Mutations in an antibody Fv directed at a gamma carbonic anhydrase family protein

The target was a gamma carbonic anhydrase family protein from Actinomycetota, possibly a single domain of it. The site lay in the loops at its N-terminal end.

Target sequence: MPIYALGDLVPDIDSSAYIHPEAVVIGNVTIGSESSVWACAVLRGDDGVISVGNRSNVQDGAVIHTTPIYATTIGDNCTIGHLAHLEGCTIEDGALVGTASVVLHDARVQSGALVGANAVVTGGTVVPPGQWL

Starting Fv: VH: EVQLVESGGGLVQPGGSLRLSCAASGFTGKYYFFHWVRQAPGKGLEWVASIDSTRLRTSYADSVKGRFTISADTSKNTAYLQMNSLRAEDTAVYYCARLDIATIGGGELQPQQTYWGQGTLVTVSS VL: DIQMTQSPSSLSASVGDRVTITCRASQSIYGEVAWYQQKPGKAPKLLIYSTDTLDSGVPSRFSGSRSGTDFTLTISSLQPEDFATYYCQQFDFVKKTLTFGQGTKVEIK

Backbone model:
Amino acid sequence: MPIYALGDLVPDIDSSAYIHPEAVVIGNVTIGSESSVWACAVLRGDDGVISVGNRSNVQDGAVIHTTPIYATTIGDNCTIGHLAHLEGCTIEDGALVGTASVVLHDARVQSGALVGANAVVTGGTVVPPGQWL
Amino acid sequence: EVQLVESGGGLVQPGGSLRLSCAASGFTGKYYFFHWVRQAPGKGLEWVASIDSTRLRTSYADSVKGRFTISADTSKNTAYLQMNSLRAEDTAVYYCARLDIATIGGGELQPQQTYWGQGTLVTVSS
Amino acid sequence: DIQMTQSPSSLSASVGDRVTITCRASQSIYGEVAWYQQKPGKAPKLLIYSTDTLDSGVPSRFSGSRSGTDFTLTISSLQPEDFATYYCQQFDFVKKTLTFGQGTKVEIK
């Protein structure tokens, strides 16, 4: 089963969510209704919290980690593209994080924003609505 | 020795209510599910409701949604089934079951043994 | 949702026969299967969990296996105490649901 405890930290997954058998979901992770996590995606909530809202998808091979200071928060209706890396950032509702992009700690991808494929959003950056590259 | 004991069954009129209890003893695991499973006379096993031990998250069969409520008091190792708006088709033996969840290599969660009580009869009849 | 289709619904057999009961899952995922024996007026008794692991005290003539979406309970040499109804069951951890097969009644020939 793709679901892992870390001591008392057990993933909290809505019953309507889909978790692919080849995904890995570890520890302090919350996944909302109708969201999906796809093959080879990794969500590791060991140092802090990872939350995924409703109707969001974490596509194949995405790696989501967190930090003690900066939680990783993905809102509702988000797309986290294939092979994306998120760590300690905020992805607001309706944002799209492109394939193989990187979003680092204290970054904020605002509602409806687009992070382009292979883009790097450095720590503390705010991506406003509209395409980012 | 592990044990599950159901109670609270009986005869009730259509539209009535009952509350079932399931007292667990002898269990040592901290990750588990309580389930209610029913069996109408001469019929197979039908899952009714489930509740987990960590966050008390619940799930229900479509046939009972909105009418039945599962709950648990993990400090007392006891699960409950509140049954409202009972119908003739709810007539069954109600079993409490407890599914243990192990943490295996790397923290992976894995369902293990399921333990059953002896059942309590619920009869819904005019 | 995953459906568990159990076959046959009944069978007749003699003591010493090899008996095979199959449950087919409607989709292939990471789910494991448990097998239960039930005698009239009794609660279900766990035989096998995690597809192929015998519960404590269950005789070694019982075995479980998987091939793709087909899960199989085998009784290598049927004994008089084995005449009962058998159920398969799948647990979905995310949905928190149990799904039972409809049962297989094993009767004396």

Residues were numbered sequentially along each chain, not by an antibody convention. All structures were computer models, and the effects on binding were predicted from them rather than measured.

In the starting model, heavy-chain Gly107, Glu108 and Leu109 in CDR-H3 hydrogen-bonded to the target backbone between Met1 and Ala5. Heavy-chain Arg55 and Arg57 formed salt bridges with target Asp12, and heavy-chain Lys30 formed one with target Asp8. Light-chain Tyr30 and Phe93 lay against the target's first residues.

Round 1. Should the binder carry heavy-chain Leu109Thr and light-chain Phe93Trp, its affinity was predicted to fall sharply. In the parent sequence, both side chains rested on target Ile3, with Leu109 also reaching target Ala5 and Phe93 target Met1. The variant could not be placed reliably on the target. A smaller, polar threonine and a bulkier indole may both have fitted this hydrophobic patch poorly, but their effects were not separated.

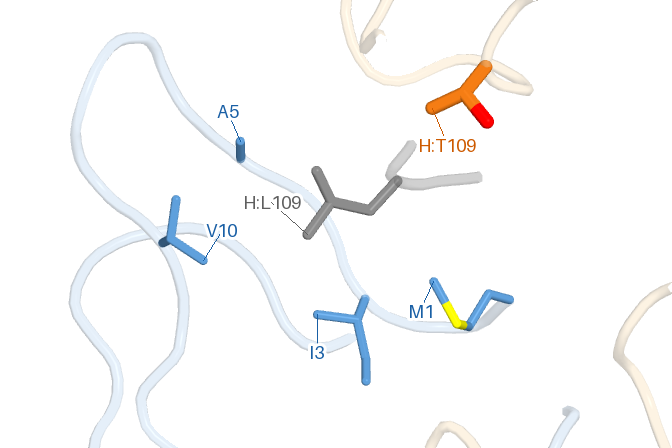
Heavy-chain Leu109Thr is overlaid on the parent pose near target Met1, Ile3, Ala5 and Val10, with the old side chain gray, the new one orange and target residues blue. Dashes in these pictures mark polar contacts in a single prediction; some don't hold up in repeat predictions, and the text doesn't count them.

Round 2. The variant with heavy-chain Thr54Ser, Thr103Gln and Gly107Asp was expected to bind far more weakly than the parent sequence. The threonines had only grazed target Val10 and Ala5, respectively, whereas Gly107 had paired with the Ala5 backbone. No dependable binding mode emerged. Adding a charged side chain where the backbones met was a plausible cause.

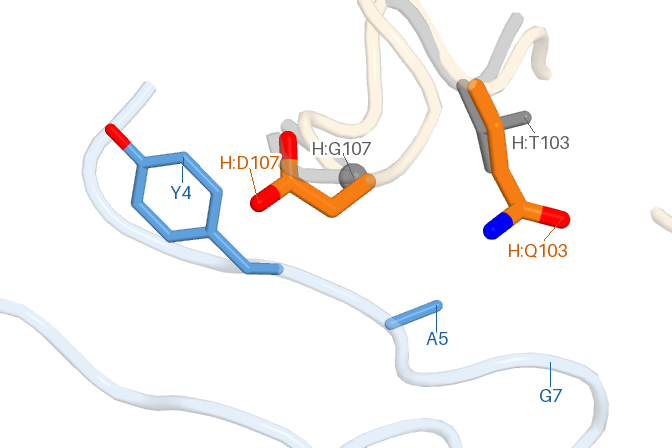
Heavy-chain Gly107Asp and Thr103Gln are shown with target Tyr4, Ala5 and Gly7.

Round 3. Predicted affinity for the heavy-chain Gln110Ile variant went down. Glutamine had brushed target Met1, while isoleucine made no lasting contact, and heavy-chain Arg55 lost its hydrogen bond to the backbone of target Pro11. A β-branched residue may have shifted CDR-H3 enough to alter how the Fv sat.

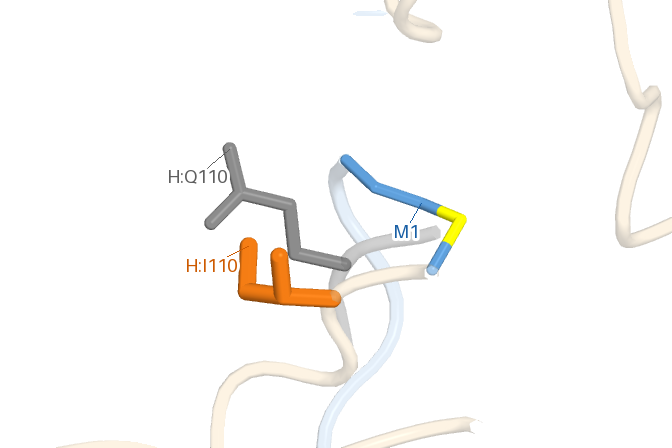
Heavy-chain Gln110Ile is shown beside target Met1.

Round 4. In the model, heavy-chain Arg55Glu, Gly107Leu and Leu109Met rendered the binder much less sticky toward the target. Arg55 had hydrogen-bonded to the backbone of target Val10 and Pro11 besides pairing with Asp12, which glutamate would be expected to repel. The other mutations altered the residues bonded to target Ala5 and Ile3. The variant's placement was uncertain, and any of the three could have contributed.

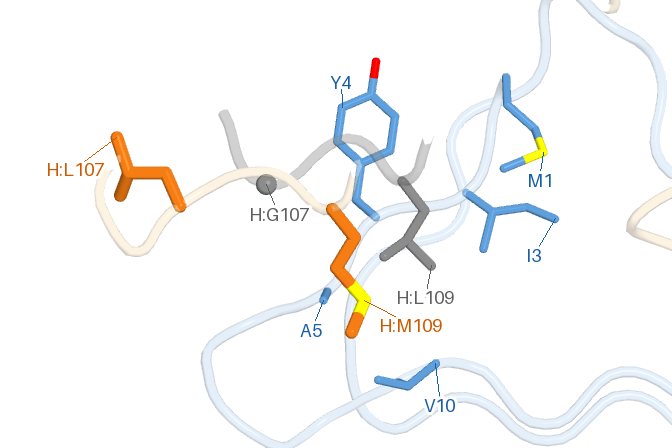
Heavy-chain Leu109Met and Gly107Leu are overlaid on the parent pose near target Met1, Ile3, Tyr4 and Ala5.

Round 5. The binder was modified through heavy-chain Gly107Ile, and its computed affinity fell steeply. The parent's backbone pairing with target Ala5 gave way to a poorly defined complex. This single mutation suggested that the loop needed glycine's small size or conformational freedom, which would also fit the aspartate and leucine variants.

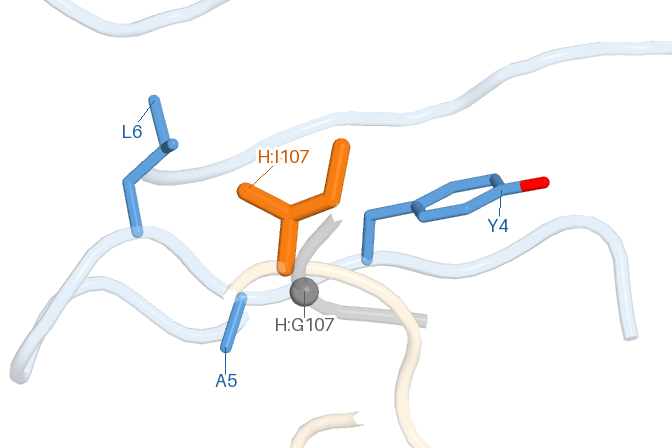
Heavy-chain Gly107Ile is shown with target Tyr4, Ala5 and Leu6.

Round 6. Should the binder carry heavy-chain Arg55Tyr and Gly106Asn, its affinity was predicted to hold roughly steady. Tyrosine still lay against target Asp12 and bonded to the Val10 backbone, but lacked arginine's salt bridge and its bond to Pro11. Asn106, like glycine, only skimmed target Tyr4. Elsewhere, heavy-chain Lys30 lost its salt bridge, heavy-chain Tyr31 its bond to target Gly7, and light-chain Val94 its contact with target Ile13. The contacts did not explain why these losses cost so little. The parent sequence was retained.

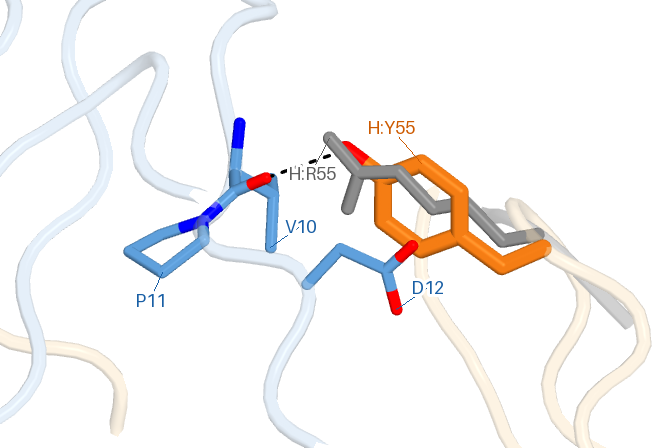
Heavy-chain Arg55Tyr is shown with target Val10, Pro11 and Asp12.

Round 7. The variant combining heavy-chain Tyr31Phe and Gly107Asp with light-chain Lys95Asn was expected to show much weaker binding than the parent sequence. Tyr31 had rested on target Val10 and bonded to the Gly7 backbone, presumably through the hydroxyl that phenylalanine lacks. Lys95 had scarcely reached target Ser15. The new contacts could not be established, and replacing Gly107 might alone have accounted for the result.

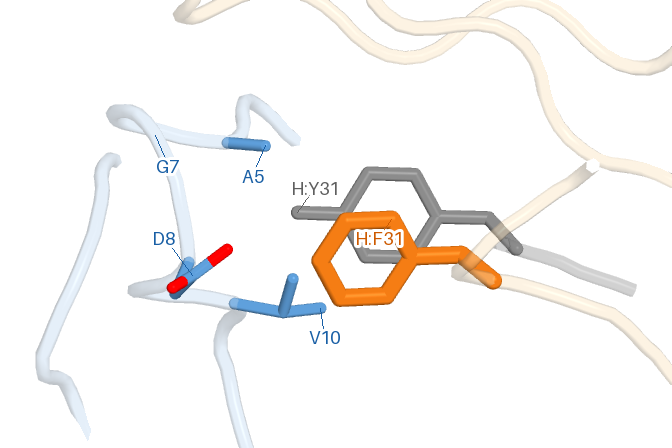
Heavy-chain Tyr31Phe is overlaid on the parent pose near target Ala5, Gly7, Asp8 and Val10.

Round 8. Predicted affinity for the variant with heavy-chain Gly107Leu and light-chain Val94Thr went far down. Val94 had sat against target Ile13 and Ser15, and threonine exchanged one of its methyl groups for a hydroxyl. No reliable complex was obtained. Because the glycine facing target Ala5 was again replaced, the round said little about threonine itself.

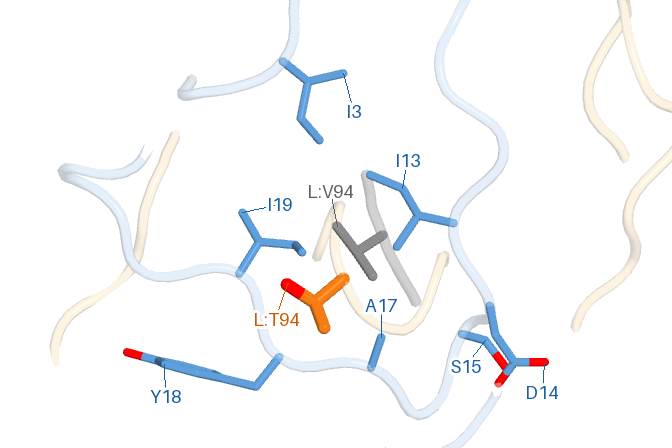
Light-chain Val94Thr is overlaid on the parent pose near target Ile3, Ile13, Ser15 and Ile19.

Round 9. As modelled, light-chain Phe93Leu left the binder far less sticky toward the target. The phenyl ring had covered target Met1 and Ile3, and with leucine the Fv found no well-defined position. Hydrophobicity alone therefore seemed insufficient. Together with the earlier tryptophan variant, this suggested a need for the size and flat shape of phenylalanine.

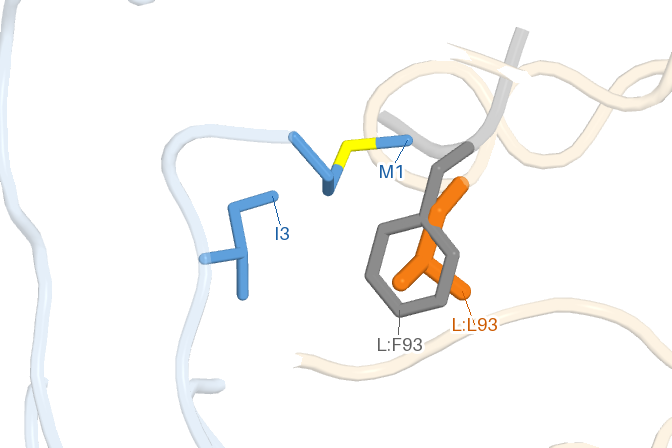
Light-chain Phe93Leu is shown with target Met1 and Ile3.

Round 10. The binder was altered through heavy-chain Arg55Leu and Thr103Met, and its predicted affinity dropped sharply. Thr103 had been marginal at target Ala5, while Arg55 had engaged target Val10, Pro11 and Asp12. The variant's contacts were unresolved. Leucine, like glutamate, lacks the side-chain hydrogen-bond donor that arginine and tyrosine offer, which may have mattered, although an effect of the methionine was not excluded.

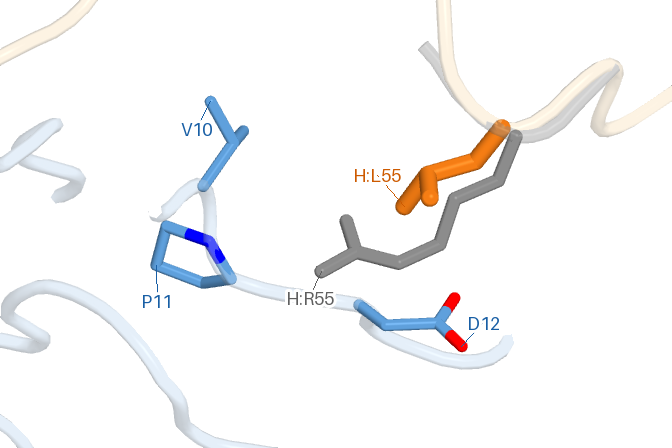
Heavy-chain Arg55Leu is overlaid on the parent pose near target Val10, Pro11 and Asp12.

Round 11. Should the binder carry light-chain Ile29Tyr, Phe93Ser and Lys95Arg, a large fall in affinity was predicted. Ile29 had made no persistent contact, and Lys95 only a faint one with target Ser15. The variant lacked a trustworthy binding mode. Removing the ring from target Met1 and Ile3 was the likeliest cause, given round 9.

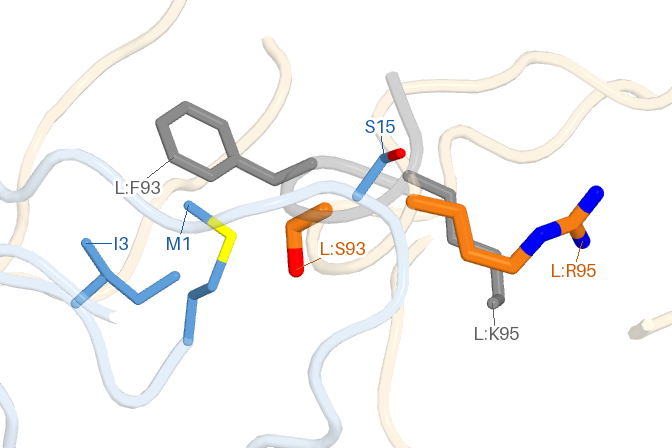
Light-chain Phe93Ser and Lys95Arg are overlaid on the parent pose near target Met1, Ile3 and Ser15.

Round 12. The variant with heavy-chain Gly105Leu and light-chain Tyr30Phe and Lys95Tyr was expected to bind much more weakly than the parent sequence. Tyr30 had lain across target Met1, Pro2 and Pro21, while Gly105 and Lys95 had only brushed target Tyr4 and Ser15, respectively. Without a dependable structure, loss of the hydroxyl could not be distinguished from added bulk in either CDR3 loop.

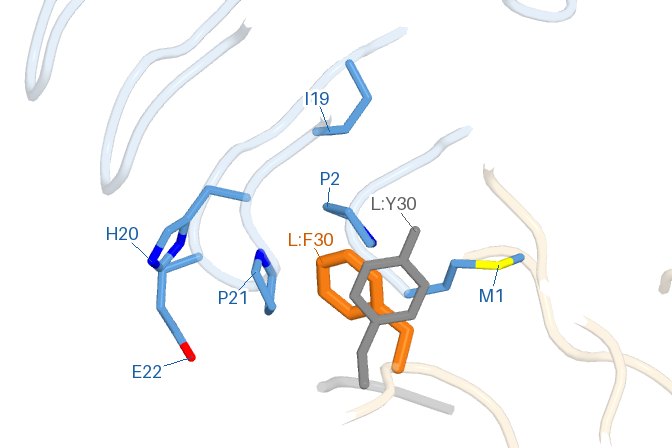
Light-chain Tyr30Phe is overlaid on the parent pose near target Met1, Pro2, Ile19 and Pro21.

Round 13. Predicted affinity for the light-chain Lys95Thr variant went down steeply. The Fv could no longer be placed with confidence, which lysine's slight contact with target Ser15 did not explain. Lysine may have supported the conformation of CDR-L3, and its replacement could also have contributed in rounds 7, 11 and 12.

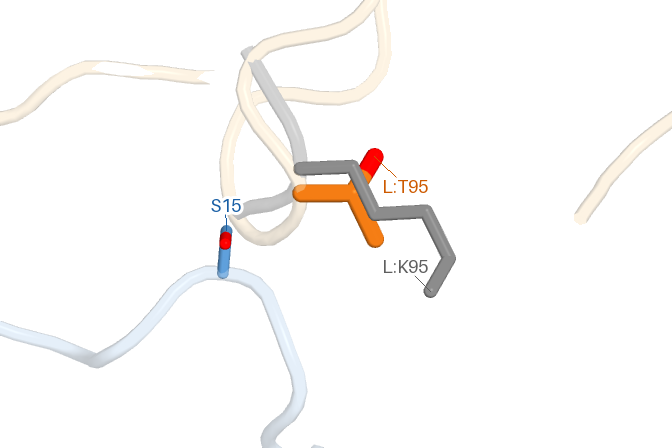
Light-chain Lys95Thr is shown beside target Ser15.

Round 14. In the model, light-chain Ile29Leu rendered the binder stickier toward the target. Isoleucine had made no stable contact, whereas leucine rested against target Pro21, and neighbouring light-chain Tyr30 gained a hydrogen bond to the backbone of target Ile19. Moving the branch point outward by one carbon apparently let the side chain meet the nonpolar proline ring and helped CDR-L1 settle. This variant became the parent sequence.

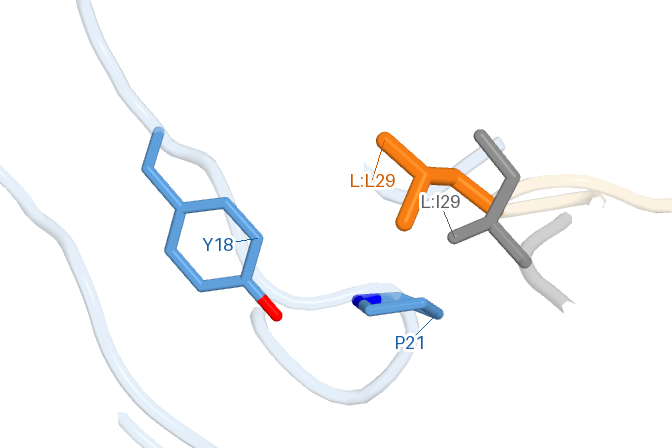
Light-chain Ile29Leu is shown with target Tyr18 and Pro21.

Round 15. The binder was modified through heavy-chain Thr54Leu and Glu108Gln, and its computed affinity rose. Leu54 reached target Val10, where threonine had made no lasting contact. Gln108 kept glutamate's hydrogen bond to the backbone of target Met1 and its contact with Tyr4. Meanwhile, heavy-chain Lys30 lost its salt bridge to target Asp8, heavy-chain Tyr31 its bond to target Gly7, and heavy-chain Leu109 its packing against target Ala5. The gain could have reflected added hydrophobic contact, removal of a negative charge near an acidic target, or both. Both mutations were carried forward.

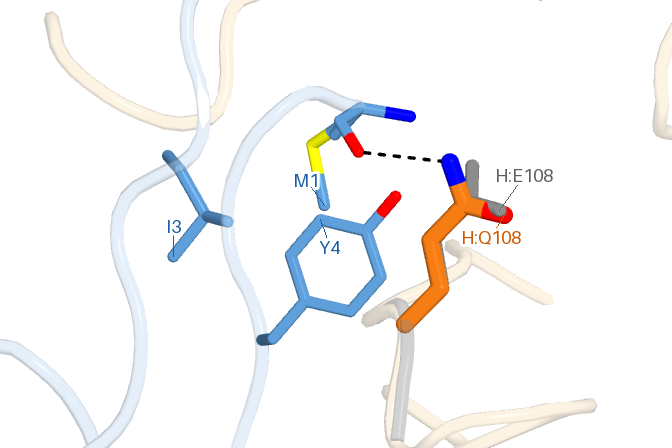
Heavy-chain Glu108Gln is shown with target Met1, Ile3 and Tyr4.

Round 16. Should the binder carry heavy-chain Asp100Glu and Pro111Val with light-chain Val94Ile, its affinity was predicted to rise. In this parent sequence Val94 contacted only target Ser15, and the longer isoleucine also reached Ile13. Val111 lay against target Met1 as proline had, and neither acid at position 100 steadily touched the target. Target Met1 also gained a backbone hydrogen bond with heavy-chain Leu109 and packing from light-chain Glu32. Replacing proline may have let CDR-H3 extend its backbone pairing, but no mutation was tested alone. All three were kept.

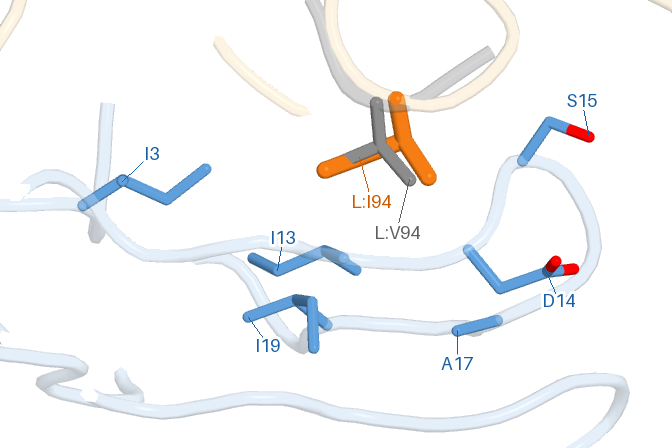
Light-chain Val94Ile is shown with target Ile3, Ile13, Ser15 and Ile19.

The best design was that of round 16, carrying heavy-chain Thr54Leu, Asp100Glu, Glu108Gln and Pro111Val and light-chain Ile29Leu and Val94Ile. It was predicted to bind far better than the starting Fv, and its interface was modelled with confidence.

Final Fv: VH: EVQLVESGGGLVQPGGSLRLSCAASGFTGKYYFFHWVRQAPGKGLEWVASIDSLRLRTSYADSVKGRFTISADTSKNTAYLQMNSLRAEDTAVYYCARLEIATIGGGQLQVQQTYWGQGTLVTVSS VL: DIQMTQSPSSLSASVGDRVTITCRASQSLYGEVAWYQQKPGKAPKLLIYSTDTLDSGVPSRFSGSRSGTDFTLTISSLQPEDFATYYCQQFDFIKKTLTFGQGTKVEIK

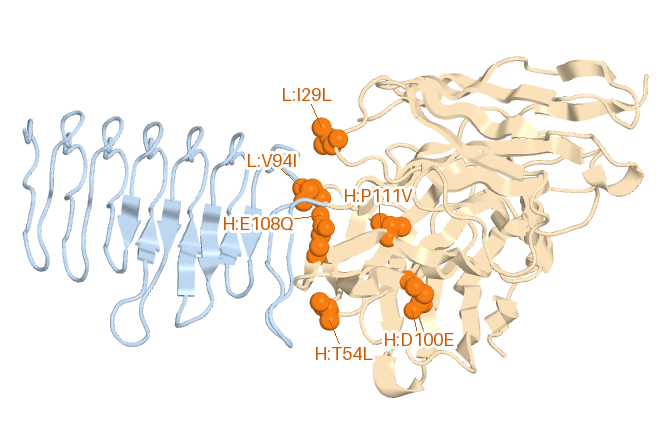
The whole final complex is shown with the target pale blue, the binder pale orange and the side chains that differ from the start as orange spheres.

Overall, the predictions favored a binder that paired its backbone with the target's N-terminal segment and surrounded the nearby nonpolar side chains. In the heavy chain, this meant glycine at 107 opposite target Ala5, glutamine at 108 against target Met1 and Tyr4, and leucine at 109 on target Ile3. In the light chain, it meant phenylalanine at 93 over target Met1 and Ile3, and tyrosine at 30 spanning target Met1, Pro2 and Pro21 while bonding to Ile19. Heavy-chain arginines at 55 and 57 complemented target Asp12, although tyrosine, another hydrogen-bond donor, was tolerated at 55 in a double mutant.

Predicted gains accompanied modest aliphatic changes around this core: light-chain Leu29 near target Pro21, heavy-chain Leu54 on target Val10 and light-chain Ile94 on target Ile13. Only Leu29 was tested alone, and its packing was not a steady feature of the final model. The polar contacts to target Gly7 and Asp8 appeared dispensable. The predictions disfavored adding a side chain at heavy-chain 107, replacing light-chain Phe93 or Lys95 and, less severely, placing isoleucine at heavy-chain 110. Glutamate and leucine at heavy-chain 55 also appeared best avoided, though each was seen only alongside other mutations.